User: A methionine on one strand of my target lies under the binder's second helix. The target is a prolyl-tRNA synthetase associated domain-containing protein from Oceanospirillales, possibly just one domain, and the binder is a 64-residue minibinder.

Target: MRLDTPPVPSAERVCSDELINLLKLLQPSIRYRHHEPVFTCEQADRHAAGLAGVAAKNLLLKERKGQRYFLLCTDPSQRVDLKGLAALLGCSRLSMASAEELSLLLGTEAGALSLLSLLNDPGHRVEAIVEASLESVPRIQCHPLSNRCTMDVDTQVLWQLLDQRGHIVRWLALP

Starting binder: QKFSAETREEIREYLEEFLEENGAPDEKINLQEVMYYMDKIFKVDEDEIEEVKEIFLELYKELQ

Structure prediction before any mutation:
């Protein structure tokens, strides 16, 4: 399936309302929740109650003393082994990206980060790293550039949106 | 509920690196950012949140 008529040119950044409308166009039966701002995984679970999509957590990581940035999307029930991940990625050491880096690189903020944020990275400054088990799930819960909304995005739609924007997803069985 | 000594040291290392590279003048803003990432990296619960804040405040004072 191809995205025939995106409402926003692919090279430009989108705001949350535009992205929500795009997703409703591409996935007319999309289920979603509007809610109070989400700051923790526990709050995200509460606000996503009733959504059937698979929960995921997203972190913006960077190579310490380097130039590489990574959006990690993975199982929220597991601790993240940053040292093991750095080894798999062939980089020295991973650290947390700042709120300024979230805004600059992805046009987003803490609590609103998801794979959809990559639509705001036309320069491909951020590499997408996704837990391999998520590739084949039917839907993933994603924030559409808003800490106040969670949408059950069909993975077929999600992977196609990222591909259309030139983002290559690297699937890893995370350590 | 409470972190092991090994986990506590790992948390301290990440916080120290974050503040060295990204620290802002505002302690409250730095804490908010740190808590966001700690929740995602270490799966902190309510009891663990206070321990992370304690580690942050100790380290932040040392770096001033």
């Amino acid at each position: 399936m191809r995205l025939d008529t995106p409402p926003v040119p692919s090279a430009e950044r989108v705001c949350s309302d535009e992205l929500i409308n795009l997703l409703k166009l591409l996935q007319p039966s999309i289920r979603y929740r509007h809610h109070e701002p989400v700051f923790t995984c526990e709050q995200a679970d509460r606000h996503a109650a009733g959504l059937a999509g698979v929960a995921a957590k997203n972190l913006l990581l960077k190579e310490r003393k380097g130039q590489r940035y990574f959006l990690l999307c993975t199982d929220p029930s597991q601790r993240v082994d940053l040292k093991g991940l750095a080894a798999l990625l062939g980089c020295s050491r991973l650290s947390m990206a700042s709120a300024e880096e979230l805004s600059l690189l992805l046009g987003t903020e803490a609590g609103a980060l998801s794979l959809l944020s990559l639509l705001n990275d036309p320069g491909h400054r951020v590499e997408a790293i996704v837990e391999a088990s998520l590739e084949s799930v039917p839907r993933i819960q994603c924030h559409p550039l808003s800490n106040r909304c969670t949408m059950d995005v069909d993975t077929q739609v999600l992977w196609q949106l990222l591909d259309q924007r030139g983002h290559i997803v690297r699937w890893l069985a995370l350590p | 509920q409470k972190f092991s000594a090994e986990t506590r040291e790992e948390i301290r290392e990440y916080l120290e690196e974050f503040l060295e590279e990204n620290g802002a003048p505002d302690e409250k803003i730095n804490l908010q950012e740190v808590m966001y990432y700690m929740d995602k990296i270490f799966k902190v619960d309510e009891d663990e949140i206070e321990e992370v804040k304690e580690i942050f405040l100790e380290l932040y004072k040392e770096l001033q």

How do they meet?

Reply: Every structure and binding change here comes from a prediction model's assessment of the interface, not from measurement. That methionine is the target's M96, contacted by binder F18, Y37, M38 and I41. Glutamates on the binder's first helix face target K62, R64, R79 and R93.

User: What does the binder edit E21K do?

Reply: It brings a large predicted loss. Binder E21 forms salt bridges with target K62 and R64 and hydrogen-bonds to S95, whereas the mutant cannot be placed reliably. Lysine probably turns that attraction into repulsion.

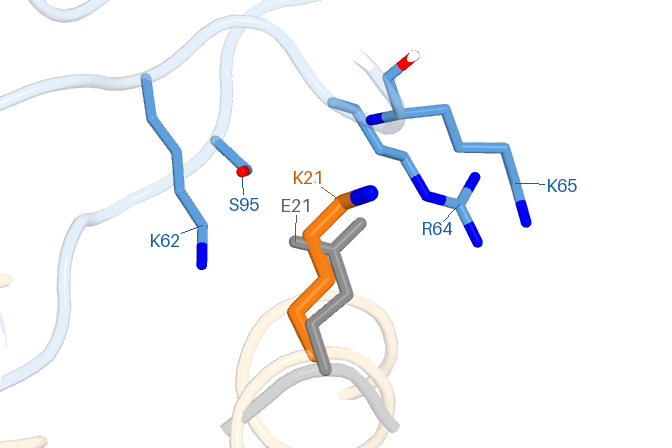
E21K laid onto the earlier pose near target K62, R64 and S95, with the old side chain gray, the new one orange and target residues blue. Throughout, dashed lines are the polar contacts of just the one model drawn; the discussion ignores those that don't recur across predictions.

User: And Y37N?

Reply: The modelled interface improves, making this mutant the incumbent. The tyrosine rests against target M96 and A97 and hydrogen-bonds to the A97 backbone; asparagine keeps only the M96 contact. Elsewhere, binder K40 reaches M96 and T7 bonds to target R79, while binder F18 leaves M96 and N22 loses its bond to target K62. The smaller residue may let the helix settle differently.

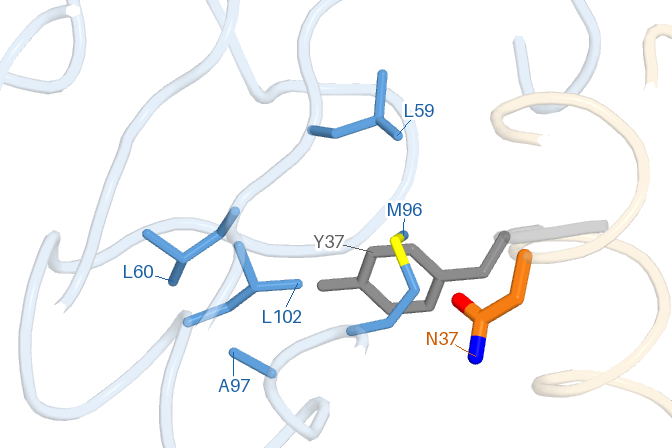
Y37N beside target L59, M96 and A97.

User: What about F3Q, D39M and E46Y together?

Reply: They are predicted to be very harmful, leaving no dependable binding arrangement. In the incumbent, binder F3 just grazes target R79, D39 hydrogen-bonds to the backbone of target C41, and E46 pairs with target R46. Losing either carboxylate could matter, but the edits cannot be separated.

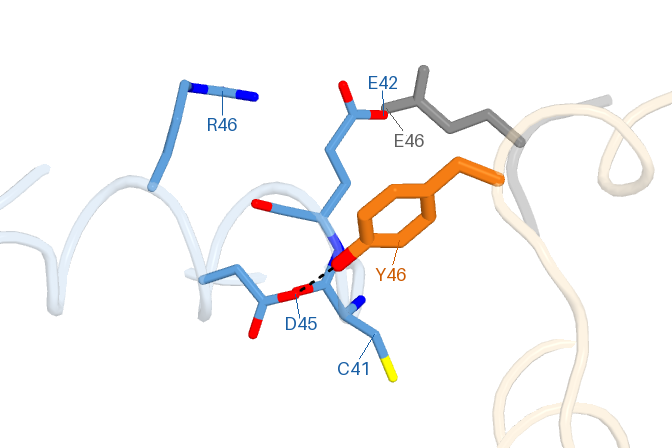
E46Y near target C41, E42 and R46.

User: How does Y14E with K43A fare?

Reply: The modelled interface deteriorates sharply. Binder Y14 had skimmed target M96, and K43 had leaned on target S77. The mutant has no trustworthy placement, and this pair alone cannot show which edit is responsible.

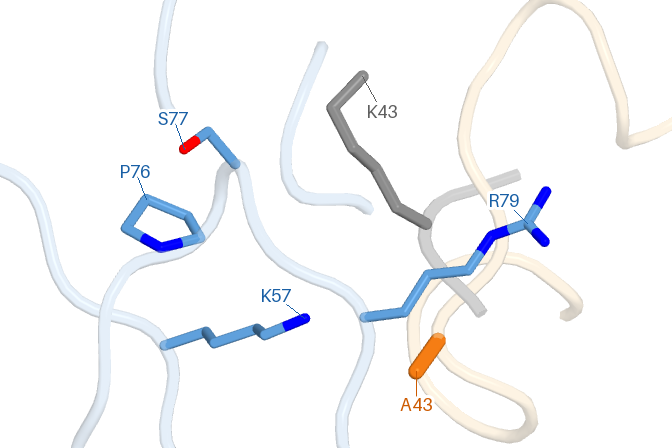
K43A laid onto the earlier pose near target K57, S77 and R79.

User: And Y14E alone?

Reply: That is also a large predicted loss, again without a credible complex, so the previous result needs no contribution from K43A. The tyrosine's faint contact with target M96 hardly explains it. Perhaps the ring supports the binder's own fold, or a charge is costly so near a hydrophobic surface.

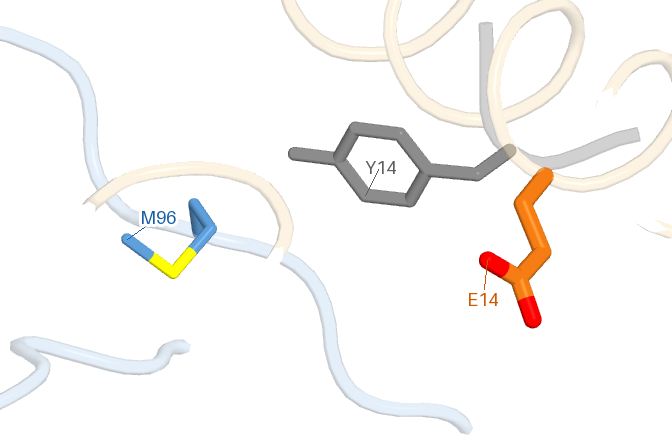
Y14E laid onto the earlier pose beside target M96.

User: What happens with E33D, F42R and E46K?

Reply: A heavy loss is predicted, and the docking becomes uncertain. Binder E33 had brushed target A97 through A99, F42's backbone had bonded to target R79, and E46 had paired with target R46. Both new positive charges could be repelled by those arginines, though neither is isolated.

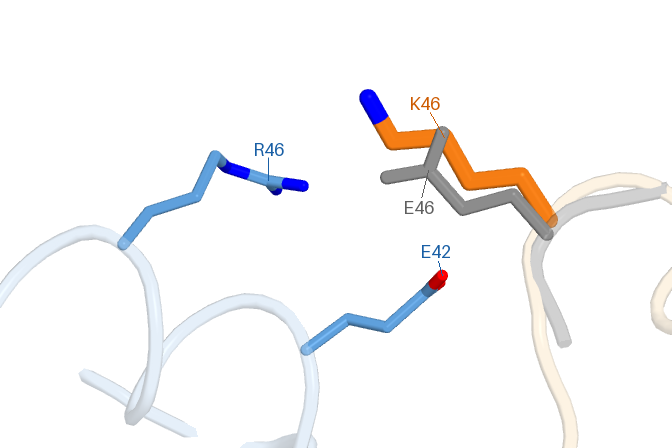
E46K laid onto the earlier pose near target E42 and R46.

User: What about E33L?

Reply: It is predicted to be harmful. The glutamate's light contacts with target A97, S98 and A99 become equally light ones with A99 and A110. Binder Y36 gains target F39, but K40 loses M96. Leucine apparently finds too little to bury against.

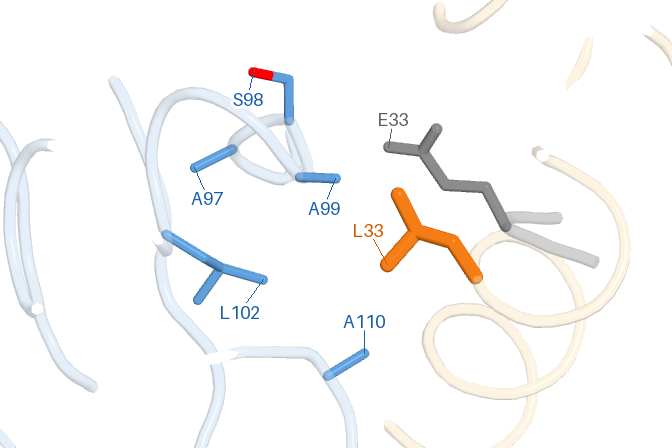
E33L near target A97, S98, A99 and A110.

User: Suppose we combine E17R, Y36R and E46M.

Reply: The modelled interface deteriorates badly, with no convincing fit remaining. The edits remove binder E17's salt bridges to target R64 and R93, Y36's ring from target A110, and E46's pairing with target R46. Adding arginines to face a basic surface is a plausible cause, but blame cannot be assigned.

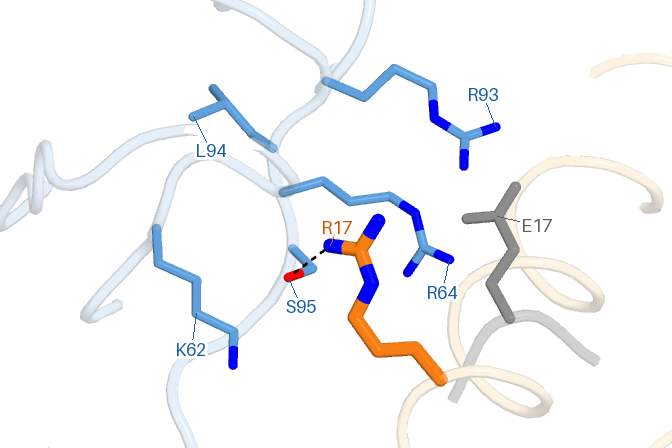
E17R near target K62, R64 and R93.

User: And E17R with D39S?

Reply: This too is a large predicted loss, with the binder's position unresolved. Arginine replaces the acid bridging target R64 and R93, while serine shortens the residue that meets target T40 and the C41 backbone. The shared E17R is suspect, but it never appears alone.

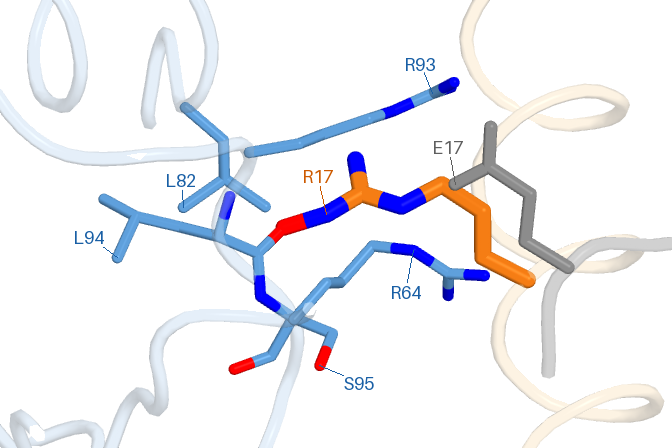
E17R beside target R64, R93 and S95.

User: What does Y36F do?

Reply: It is predicted to be harmless, with no real gain, so the incumbent stays. Tyrosine contacts target A110; phenylalanine adds F39, T40 and G111. Binder K40 trades target M96 for hydrogen bonds to the N58 and A110 backbones. The hydroxyl seems dispensable.

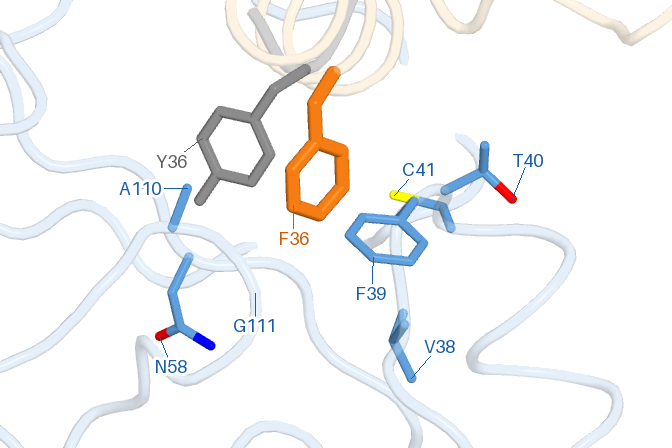
Y36F among target F39, T40, A110 and G111.

User: How about E21T with Y36T?

Reply: The pair gives a predicted loss. Binder T21 only grazes target K62 and R64, giving up the R64 salt bridge and S95 hydrogen bond. T36 scarcely reaches target F39 and A110, where the ring had rested on A110. Binder Q32 gains F39 and K40 moves from M96 to N58, evidently without compensating. Either edit could be responsible.

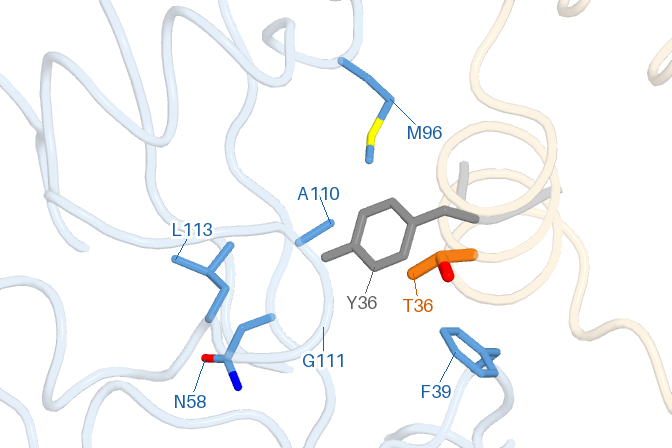
Y36T near target F39, A110 and G111.

User: And Y36M?

Reply: It is predicted to be severely harmful, and no reliable complex emerges. A flexible chain may not replace a flat ring against target A110, which fits the tolerance for phenylalanine. The contacts don't explain why the threonine mutant suffers less.

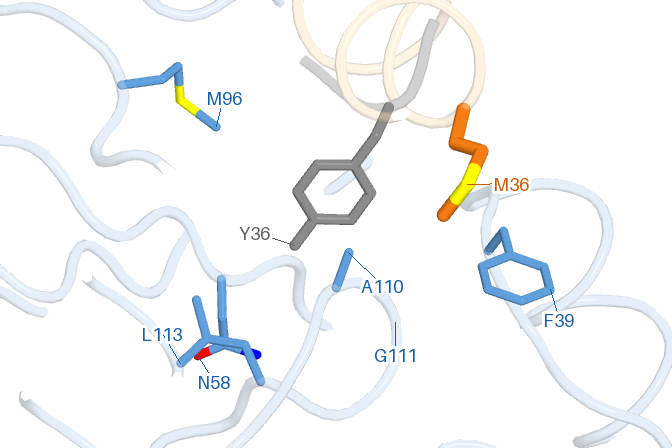
Y36M laid onto the earlier pose near target F39, M96 and A110.

User: What about K43A with I49M?

Reply: This is a predicted gain and becomes the incumbent. Binder K43 had leaned on target S77; alanine sits lightly against K57 and the loop from P76 to R79. Neither isoleucine nor methionine at binder position 49 makes steady target contact. Binder Y36 gains target M96, and K40 bonds to the target's F39 backbone. Removing a lysine near basic residues may help, but I49M could contribute through the fold.

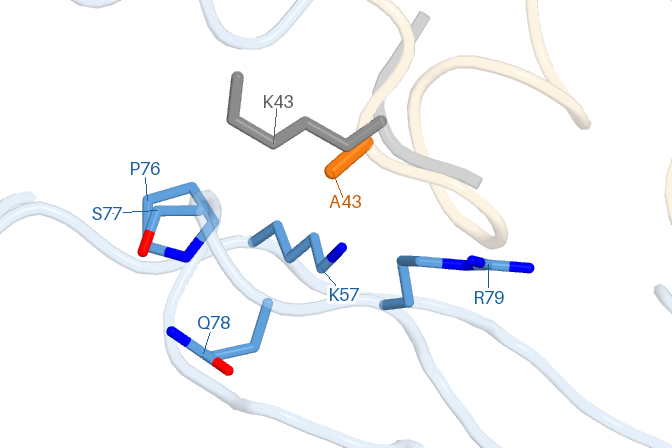
K43A beside target K57, P76, S77 and R79.

User: And K28A?

Reply: The modelled interface is essentially unchanged, and the edit is not kept. Neither residue at this binder position has lasting contact with the target.

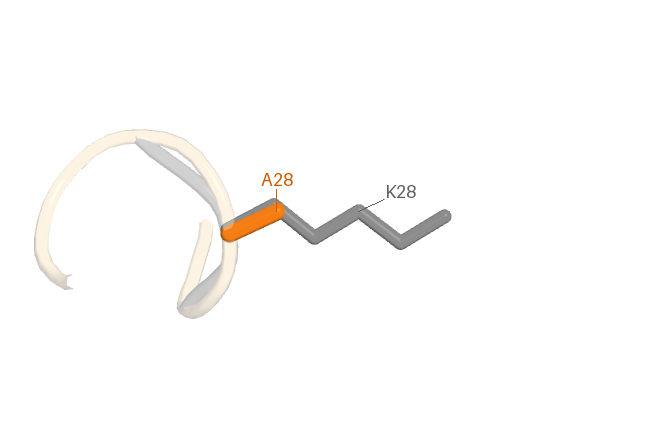
K28A, with no target residue close enough to be drawn.

User: What do S4T, N30T and D45K do together?

Reply: They are predicted to be helpful, and all enter the incumbent. Binder positions 4 and 30 make no steady target contact before or after. Binder D45 had grazed target E42, and the lysine now lies against it. Replacing a like charge with an opposite one is a reasonable explanation, although no salt bridge appears and the threonines may contribute.

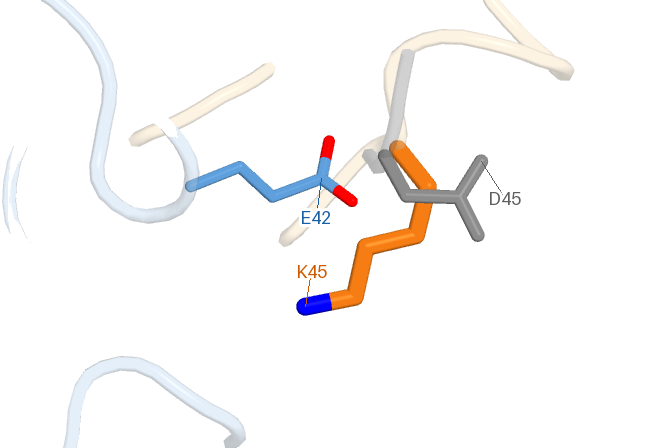
D45K beside target E42.

User: How does Y14E fare on this incumbent?

Reply: The modelled interface deteriorates greatly. The tyrosine's light contact with target M96 gives way to faint ones with L82 and R93. Binder Y36 shifts from M96 toward target F39 and G111, K40 loses its bond to the F39 backbone, and K45 leaves target E42. These distant changes suggest that Y14 helps position the whole binder.

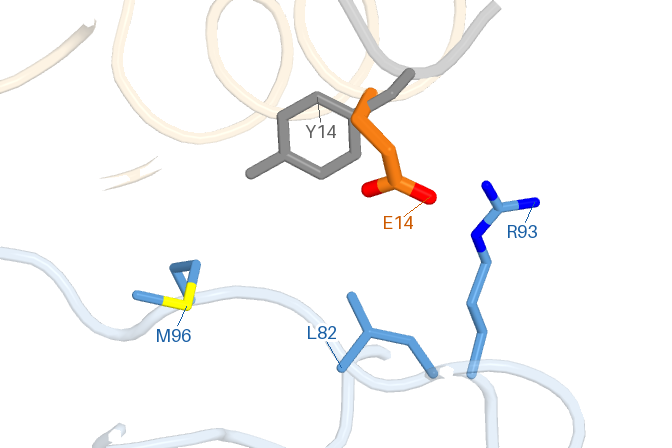
Y14E near target L82, R93 and M96.

User: Which design comes out best overall?

Reply: The incumbent carrying S4T, N30T, Y37N, K43A, D45K and I49M. It shows a large predicted gain over the start, and its interface is modelled with confidence.

Final binder: QKFTAETREEIREYLEEFLEENGAPDEKITLQEVMYNMDKIFAVKEDEMEEVKEIFLELYKELQ

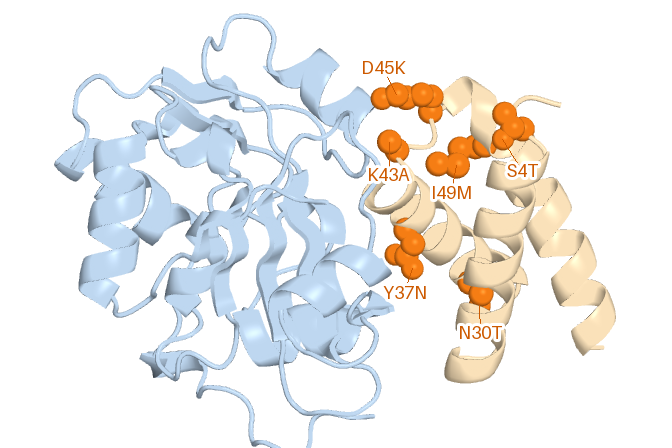
The final complex, with the target pale blue, the binder pale orange and side chains that differ from the start as orange spheres.

User: So what does this target want from a binder?

Reply: The predictions favor acids on the first helix: binder E10 facing target R79, E17 between R64 and R93, and E21 against R64. Around target M96 they favor an aromatic ring at binder position 36, asparagine over tyrosine at 37, and retaining Y14.

Binder K40 and I41 also cover M96 and make backbone hydrogen bonds with target K57 and V80, respectively, while binder F42 rests on target R79. K40 and I41 are never varied, so their side-chain preferences remain unknown.

From combined edits only, the predictions lean toward binder D39 at the target's C41 backbone, E46 facing target R46, a small residue at 43, and lysine at 45 beside target E42. They disfavor positive charges facing the basic patch around target R64, glutamate at binder position 14, leucine at 33, and methionine at 36.